# Reading a binding site one mutation at a time: a minibinder against a YmaF family protein

The target is a YmaF family protein from Bacillales, and the stretch used here may be just one domain of it.

Target sequence: MRDNHYHDIEYIWWDNRVVAVHKHSFSTQTSVNDGHQHVVQGTTKDTVQGLDQHVHSFEGQTTFDDGHVHYFRGWTGPPIVIPNRGHYHEFAGMTSYNDGHTHSFKGATSILKAPGGVNI

The binder is a minibinder of 64 residues.

Starting binder sequence: NAYYRKFKRSVSLMEQIIKLTERKVKKGKMSKKEVKAIMARLMRLMEERDPEGLQELLDELKNN

Modelled complex:
Amino acid sequence: MRDNHYHDIEYIWWDNRVVAVHKHSFSTQTSVNDGHQHVVQGTTKDTVQGLDQHVHSFEGQTTFDDGHVHYFRGWTGPPIVIPNRGHYHEFAGMTSYNDGHTHSFKGATSILKAPGGVNI
Amino acid sequence: NAYYRKFKRSVSLMEQIIKLTERKVKKGKMSKKEVKAIMARLMRLMEERDPEGLQELLDELKNN
Repeated sequence: MRDNHYHDIEYIWWDNRVVAVHKHSFSTQTSVNDGHQHVVQGTTKDTVQGLDQHVHSFEGQTTFDDGHVHYFRGWTGPPIVIPNRGHYHEFAGMTSYNDGHTHSFKGATSILKAPGGVNI
Repeated sequence: NAYYRKFKRSVSLMEQIIKLTERKVKKGKMSKKEVKAIMARLMRLMEERDPEGLQELLDELKNN
């Protein structure tokens, strides 16, 4: 019964519980705050499998701008599948509060292309 | 998708909390110590992926 499927995005997202461990790259600009912004960039941690879908954590240090850096940590959302291309994740978060301010950020990770069009 | 909705809700709550906190600072209604505490709490709640905790923090800020 579970192998009978609806041939839709819901099936792909739901049925793909066994996920090869992987990572994504990311790069986005933060919100402008206190007259400046930084770049939030890096590579996520390995896949963390949830009940139905996988996610990634990420952490790092922003670019040095306006005389300082911030630290960031966060989690992506679930995979967003692009048929025949692979998948990516949306991500969002905030930087550490230092130098009297914080920044928010959001974006999309790189697309991980799977051999033979396999989606996870 | 419940996972996606939970993620989007958490992001929305984070943005609202940051915006409201910045507004309070501009109005002189919040000390530097208070801002630091709010932002530390917000960051922890985002790491915990706890939208209910985020909602609670937002409600507290609205009532203060």

The structures here are computed models, and every change in binding is a prediction, not a measurement.

The site on the target combines strands and loops. It offers aromatic surface (F72, W75, F91, Y97), the flexible side chain of M94, and charged residues of both signs: E90 is acidic, while R73 and K106 are basic.

Two binder helices cover it. On helix 1, F7 packs against T76, G77, E90 and F91, V11 against A92, and M14 against G93 and M94. Around them, Y4 and K8 engage E90, E15 pairs with K106, and E22 hydrogen-bonds to N33. On helix 2, V35 and K36 lie against Y97, M39 and L42 reach M94, and E47 pairs with R73. In the loop that follows, R49 rests on W75.

In each step below, a variant is compared with the parent sequence, meaning the best design so far. Try to answer before reading on.

## 1. F7E

Suppose someone swapped in F7E, on helix 1. Would that be an upgrade for binding?

Result: No, a large downgrade in predicted binding. The parent sequence stays as it is.

In the parent sequence, F7 packs on the target's T76, G77, E90 and F91. With E7 the model finds no reliable placement, so no new contacts can be read. A likely reason is that a negative charge replaces an aromatic ring in a greasy spot, with the target's acidic E90 close by.

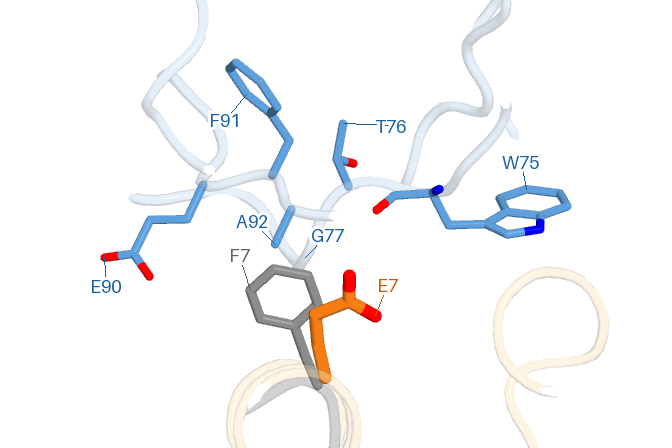
F7E laid onto the earlier design's pose, with the old side chain in gray, the new one in orange and target residues W75, T76, G77, E90, F91 and A92 in blue. Each close-up shows one of several predicted models, with close polar atoms joined by dashes; a bond that most other predictions lack is treated as absent in the text.

## 2. Y4R with K36R

Tag the variant carrying Y4R (helix 1) and K36R (helix 2) with one of: better, worse, tie.

Result: Worse, by prediction. Neither mutation is kept.

Y4 packs on the target's P78 and E90 and hydrogen-bonds to E90. R4 still packs on P78 and forms a salt bridge with E90, while R36 packs on Y97 just as K36 does. The contacts therefore look nearly intact and don't explain the loss. Nor can the blame be divided between the two mutations.

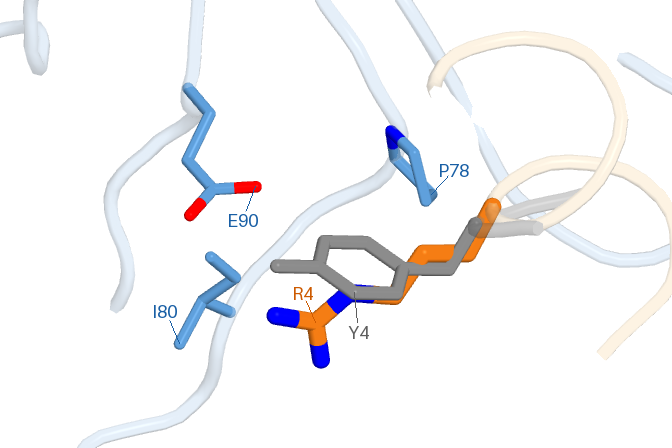
Y4R, drawn with target residues P78, I80 and E90.

## 3. R49E

Explain how R49E, in the loop after helix 2, changes binding to the target.

Result: It erodes predicted binding, and by a large margin. R49 stays.

Both R49 and E49 pack on the target's W75. Elsewhere, Y4 loses its packing and hydrogen bond with E90, and V35 loses Y97, while I18 gains M94 and M46 gains A92. The mutation reverses a charge, which may matter here, but the contacts don't show how it would disturb such distant residues.

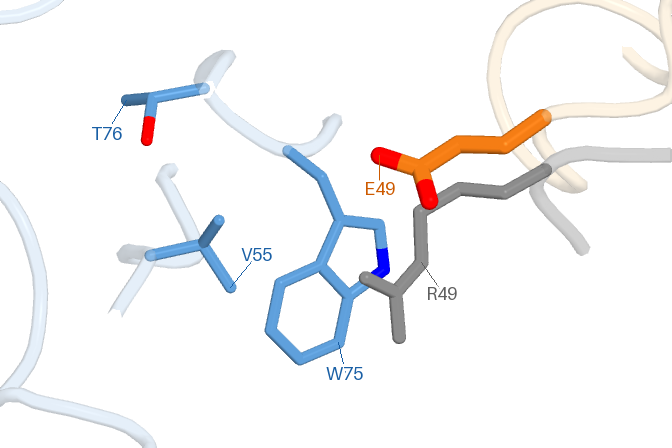
R49E, drawn with target residues V55, W75 and T76.

## 4. V11I with E15R

Could you kindly advise me whether V11I plus E15R, both on helix 1, weakens or strengthens the grip of this binder on the target?

Result: Weakens it greatly, according to the prediction. The parent sequence is unchanged.

V11 packs on the target's A92, and E15 forms a salt bridge with K106. The variant has no trustworthy pose, so the fate of either contact is unknown. One plausible factor is that R15 brings a positive charge towards the positive K106. Still, the two mutations came together, and V11I may share the blame.

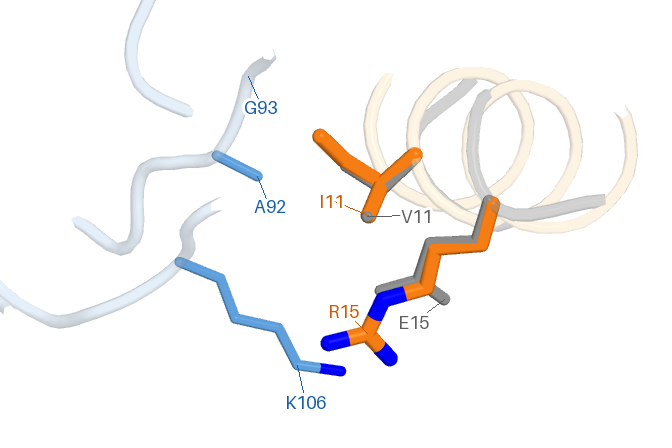
V11I and E15R laid onto the earlier design's pose, with target residues A92, G93 and K106.

## 5. L42V with M46I

Does the pair L42V and M46I, on helix 2, make this binder a better binder?

Result: No, a much worse one, as predicted. Neither mutation is carried forward.

L42 packs on the target's M94, and M46 makes only slight contact with W75. The model cannot place the variant with confidence. Both new side chains are branched close to the backbone, and V42 is also smaller than leucine, so a poorer fit is possible. The pair cannot show which change matters more.

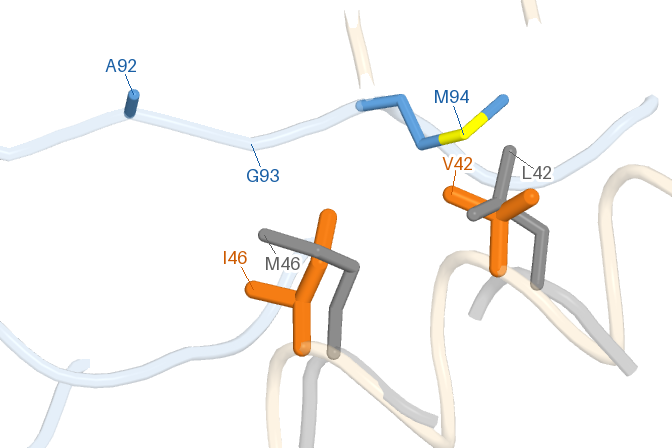
L42V and M46I, drawn with target residues A92, G93 and M94.

## 6. V35Q

I wonder if you could help me understand the effect of V35Q, on helix 2, on how well the binder recognises the target.

Result: Recognition improves, by prediction. V35Q is kept, and the variant becomes the new parent sequence.

V35 only packs on the target's Y97. Q35 keeps that packing and adds a hydrogen bond to Y97. Nearby, the side chain of K32 gains a hydrogen bond to the backbone of G100. The probable reason is that a polar side chain can satisfy the polar part of Y97 while still lying against it, which valine cannot do.

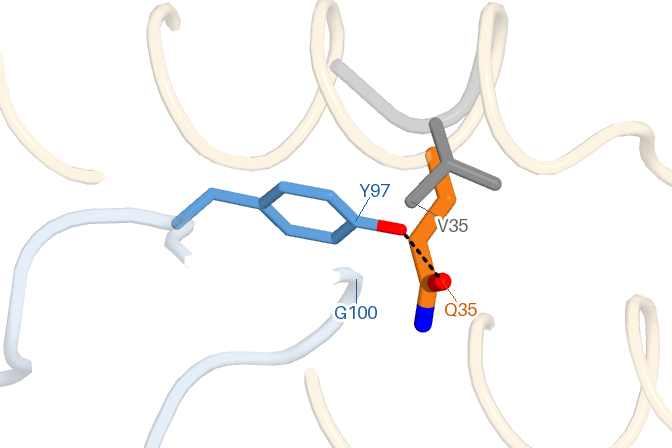
V35Q, drawn with target residues Y97 and G100.

## 7. F7D

Suppose someone swapped in F7D. Would that be an upgrade for binding?

Result: No, a large predicted downgrade. F7 remains.

The aromatic packing on the target's T76, G77, E90 and F91 is again at stake, and again the model gives no dependable pose. Aspartate is shorter than glutamate but has the same charge. The inference from F7E holds here too: an acidic group is a poor substitute for a ring in this spot.

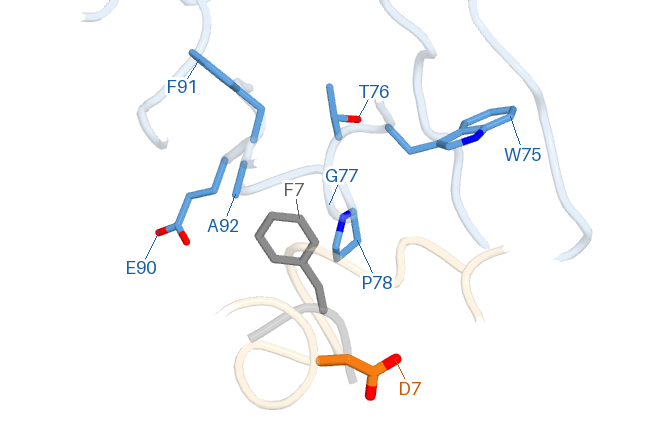
F7D laid onto the earlier design's pose, with target residues W75, T76, G77, P78, E90, F91 and A92.

## 8. Y4W with I18E

Tag the variant with Y4W and I18E, both on helix 1, with one of: better, worse, tie.

Result: Worse, and predicted to be far worse. Both mutations are dropped.

W4 packs on the target's P78, I80 and E90 but gives up Y4's hydrogen bond to E90. I18 has only light contact with M94, T102 and S104, whereas E18 packs on M94 and hydrogen-bonds to S104. Meanwhile, M39 and M43 both lose their packing on M94. Placing a charge beside this greasy methionine may be costly, though the pairing leaves W4's share open.

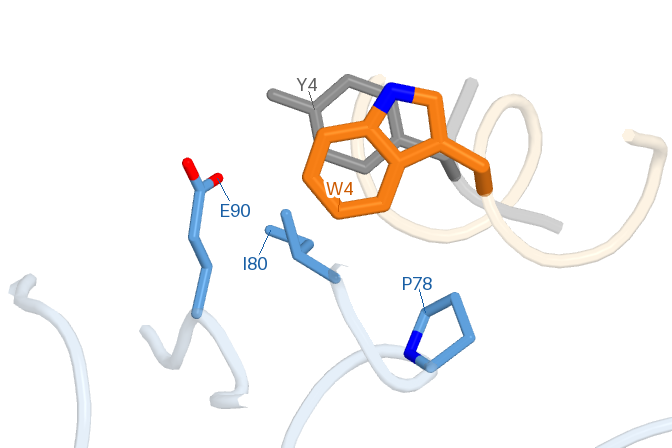
Y4W, drawn with target residues P78, I80 and E90.

## 9. E22K

Explain how E22K, near the end of helix 1, changes binding to the target.

Result: It erodes predicted binding. E22 stays.

E22 hydrogen-bonds to the target's N33, and K22 finds no lasting partner. The variant also loses both of Q35's contacts with Y97 and K32's hydrogen bond to G100. Small gains, Y4 on I80 and I18 on M94, don't make up for this. The lost polar contacts fit the result, although why a change at 22 reaches position 35 is unclear.

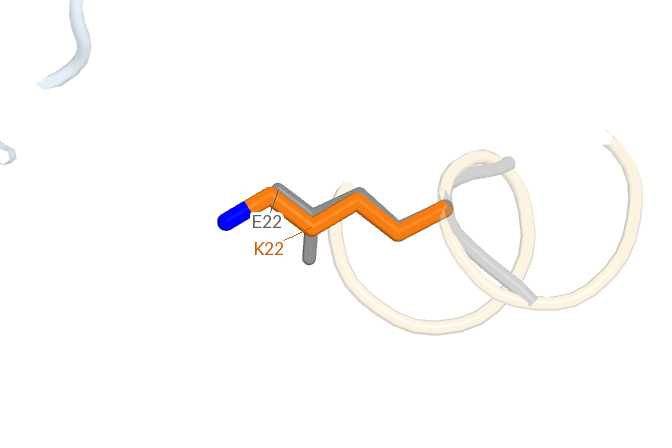
E22K, with the old binder laid onto the new pose and no target residue close enough to be drawn.

## 10. L42F

Could you kindly advise me whether L42F, on helix 2, weakens or strengthens the grip of this binder on the target?

Result: Weakens it greatly, the model predicts. L42 is retained.

L42 and F42 both pack on the target's M94. Around them, however, M14 moves its packing from M94 to A92, I18 picks up M94, and Q35 loses Y97 altogether. A reasonable inference is that the bulkier ring fits only by displacing its neighbours.

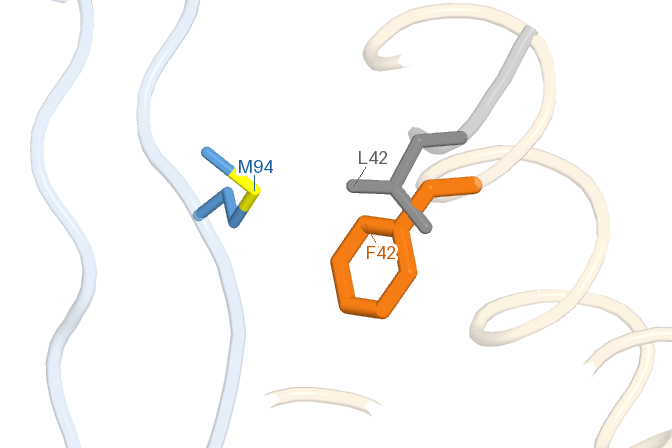
L42F, drawn with target residue M94.

## 11. F7H with R49W

Does the combination of F7H and R49W make this binder a better binder?

Result: No, a far worse one by prediction. The parent sequence stands.

F7 covers the target's T76, G77, E90 and F91, while R49 packs on W75. No confident pose emerges for the variant. Histidine is still aromatic but is smaller and more polar than phenylalanine, which may suit this greasy contact less well. R49W changes at the same time, so the loss cannot be assigned to either.

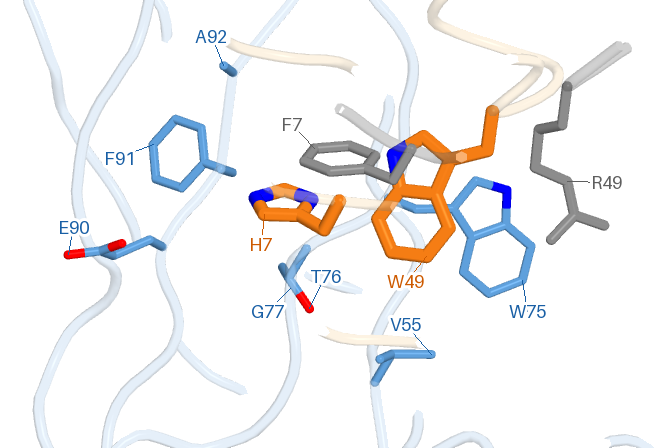
F7H and R49W, drawn with target residues V55, W75, T76, G77, E90, F91 and A92.

## 12. V11L with M14I

I wonder if you could help me understand the effect of V11L and M14I, on helix 1, on how well the binder recognises the target.

Result: Recognition suffers badly in the prediction. Neither mutation is kept.

V11 packs on the target's A92, and M14 on G93 and M94. All the side chains involved are hydrophobic, yet the variant has no reliable pose. Greasiness alone is evidently not enough, and a mismatch of size or shape is the likely problem, in one position or both.

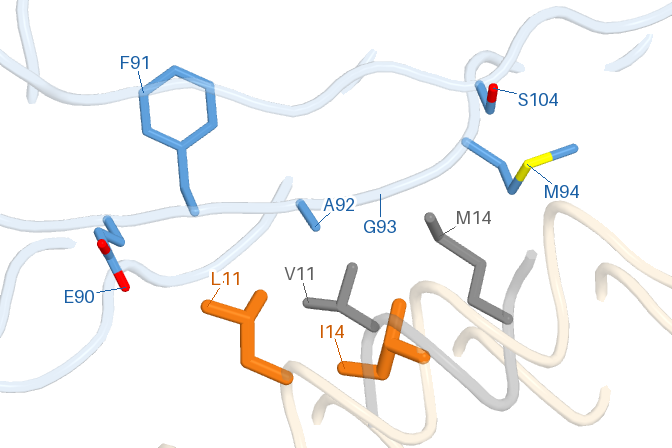
V11L and M14I, drawn with target residues E90, F91, A92, G93, M94 and S104.

## 13. L42I

Suppose someone swapped in L42I. Would that be an upgrade for binding?

Result: No, a large downgrade, as predicted. L42 stays once more.

I42 still packs on the target's M94. The losses are elsewhere: Y4's packing on E90, Q35's hydrogen bond to Y97 and K32's to G100. N1 gains a hydrogen bond to Q53, Y4 gains I80, and I18 gains M94. Isoleucine has the same number of atoms as leucine, so side-chain shape, not size, is the likelier culprit.

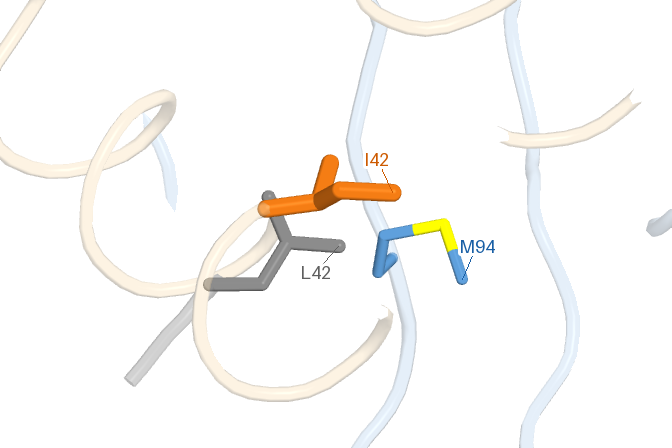
L42I, drawn with target residue M94.

## 14. E47R with R49Q

Tag the variant with E47R (helix 2) and R49Q (the loop after it) with one of: better, worse, tie.

Result: Worse, by a wide predicted margin. The parent sequence is unchanged.

E47 packs on the target's R73 and forms a salt bridge with it, and its backbone hydrogen-bonds to W75. R47 still packs on R73, but now two positive charges sit close together, which probably hurts. Q49 has only faint contact with W75 and T76, where R49 packs firmly on W75. Either change could contribute.

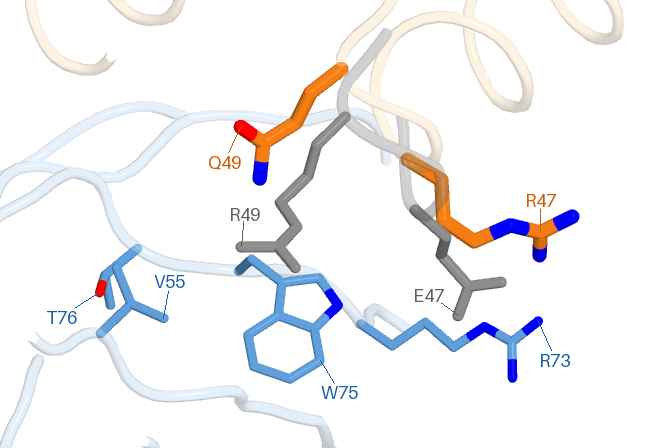
E47R and R49Q, drawn with target residues V55, R73, W75 and T76.

## 15. F7K with K32R

Explain how F7K (helix 1) plus K32R (helix 2) changes binding to the target.

Result: It erodes predicted binding severely. Both mutations are set aside.

F7 packs on the target's T76, G77, E90 and F91, and K32 hydrogen-bonds to the backbone of G100. The variant has no dependable pose. K7 might have been hoped to pair with E90, but losing the ring from a greasy contact probably costs more. K32R keeps the positive charge, yet its own effect is hidden by the pairing.

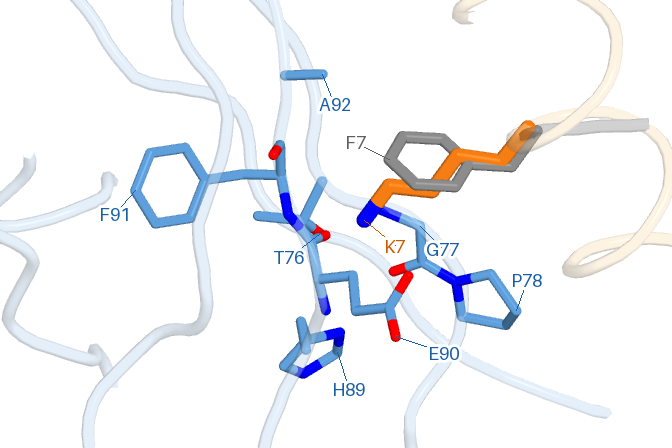
F7K laid onto the earlier design's pose, with target residues T76, G77, P78, H89, E90, F91 and A92.

## 16. Q35E with E47D

Could you kindly advise me whether Q35E plus E47D, both on helix 2, weakens or strengthens the grip of this binder on the target?

Result: Strengthens it, by prediction. Both mutations are kept, and the variant becomes the new parent sequence.

E35 keeps Q35's packing and hydrogen bond with the target's Y97. D47 keeps the salt bridge with R73 and the backbone hydrogen bond to W75, but not the packing on R73. N1 gains a hydrogen bond to Q53 and K32 packs on G100, while M14 loses M94. Both mutations preserve the key polar contacts, but the gain cannot be credited to either alone.

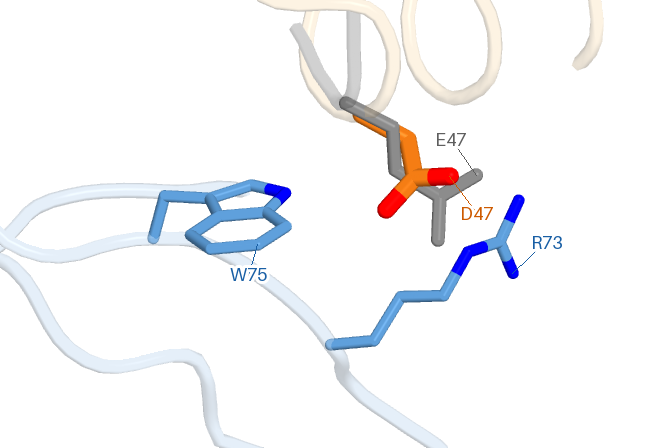
E47D, drawn with target residues R73 and W75.

## 17. V11I with R49Y

Does the pair V11I and R49Y make this binder a better binder?

Result: No, a far worse one, the prediction says. The parent sequence stays.

I11 packs on the target's A92, as V11 does. Y49 packs on W75 and adds hydrogen bonds to the backbone of W75 and A92, and Y3 gains contacts with V55, T76 and G77. Against that, Y4 loses E90 and K32 loses its packing on G100. The gains look generous, so the contacts alone don't explain so large a drop.

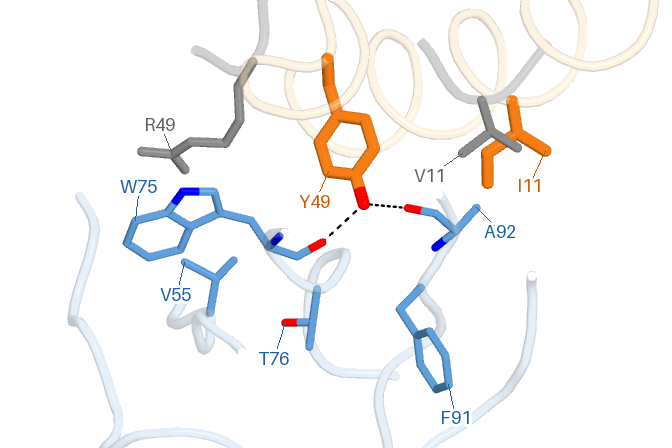
R49Y and V11I, drawn with target residues V55, W75, T76, F91 and A92.

## The best design

The best design is the variant with Q35E and E47D. Relative to the starting binder it carries V35E and E47D, and it is predicted to bind better, with a confidently modelled interface.

Final binder sequence: NAYYRKFKRSVSLMEQIIKLTERKVKKGKMSKKEEKAIMARLMRLMDERDPEGLQELLDELKNN

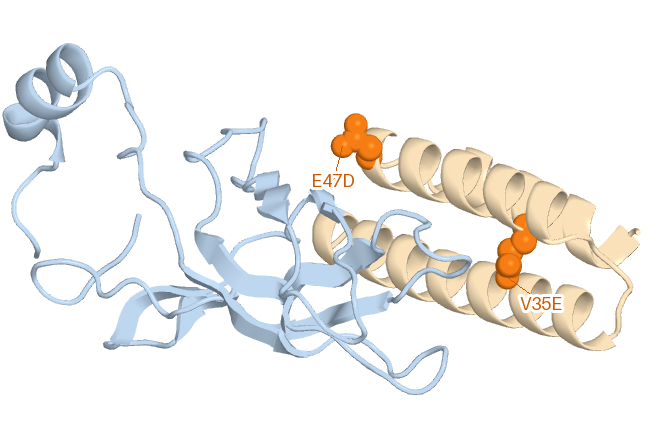
The whole final complex, with the target in pale blue, the binder in pale orange and the side chains that differ from the start as orange spheres.

## What this target wants from a binder

The predictions favor a greasy core with well-placed charges around it. At position 7, facing T76, G77, E90 and F91, keep phenylalanine: glutamate and aspartate each fail alone, and histidine and lysine fail in pairs. At 42, against M94, keep leucine. Phenylalanine and isoleucine fail alone even though they still touch M94, and valine fails alongside M46I. Valine at 11, against A92, also looks best left alone, though it was only ever changed together with another residue.

Around the core, position 35 favors a polar side chain that can both pack on and hydrogen-bond to Y97. Glutamine helps by itself, and glutamate works in the final design. Position 47 suits an acidic residue facing R73, and arginine there fares badly in a pair. Glutamate at 22, reaching N33, is preferred to lysine. Glutamate at 15, facing K106, is probably worth keeping, though its test was also paired. At 49, arginine on W75 is the safe choice: glutamate fails alone, and tryptophan, glutamine and tyrosine fail in combinations.

Avoid placing charge in the greasy core, or like charges opposite R73 and K106. Above all, don't judge a mutation by its new contacts alone, since several variants gain contacts and are still predicted to bind far worse.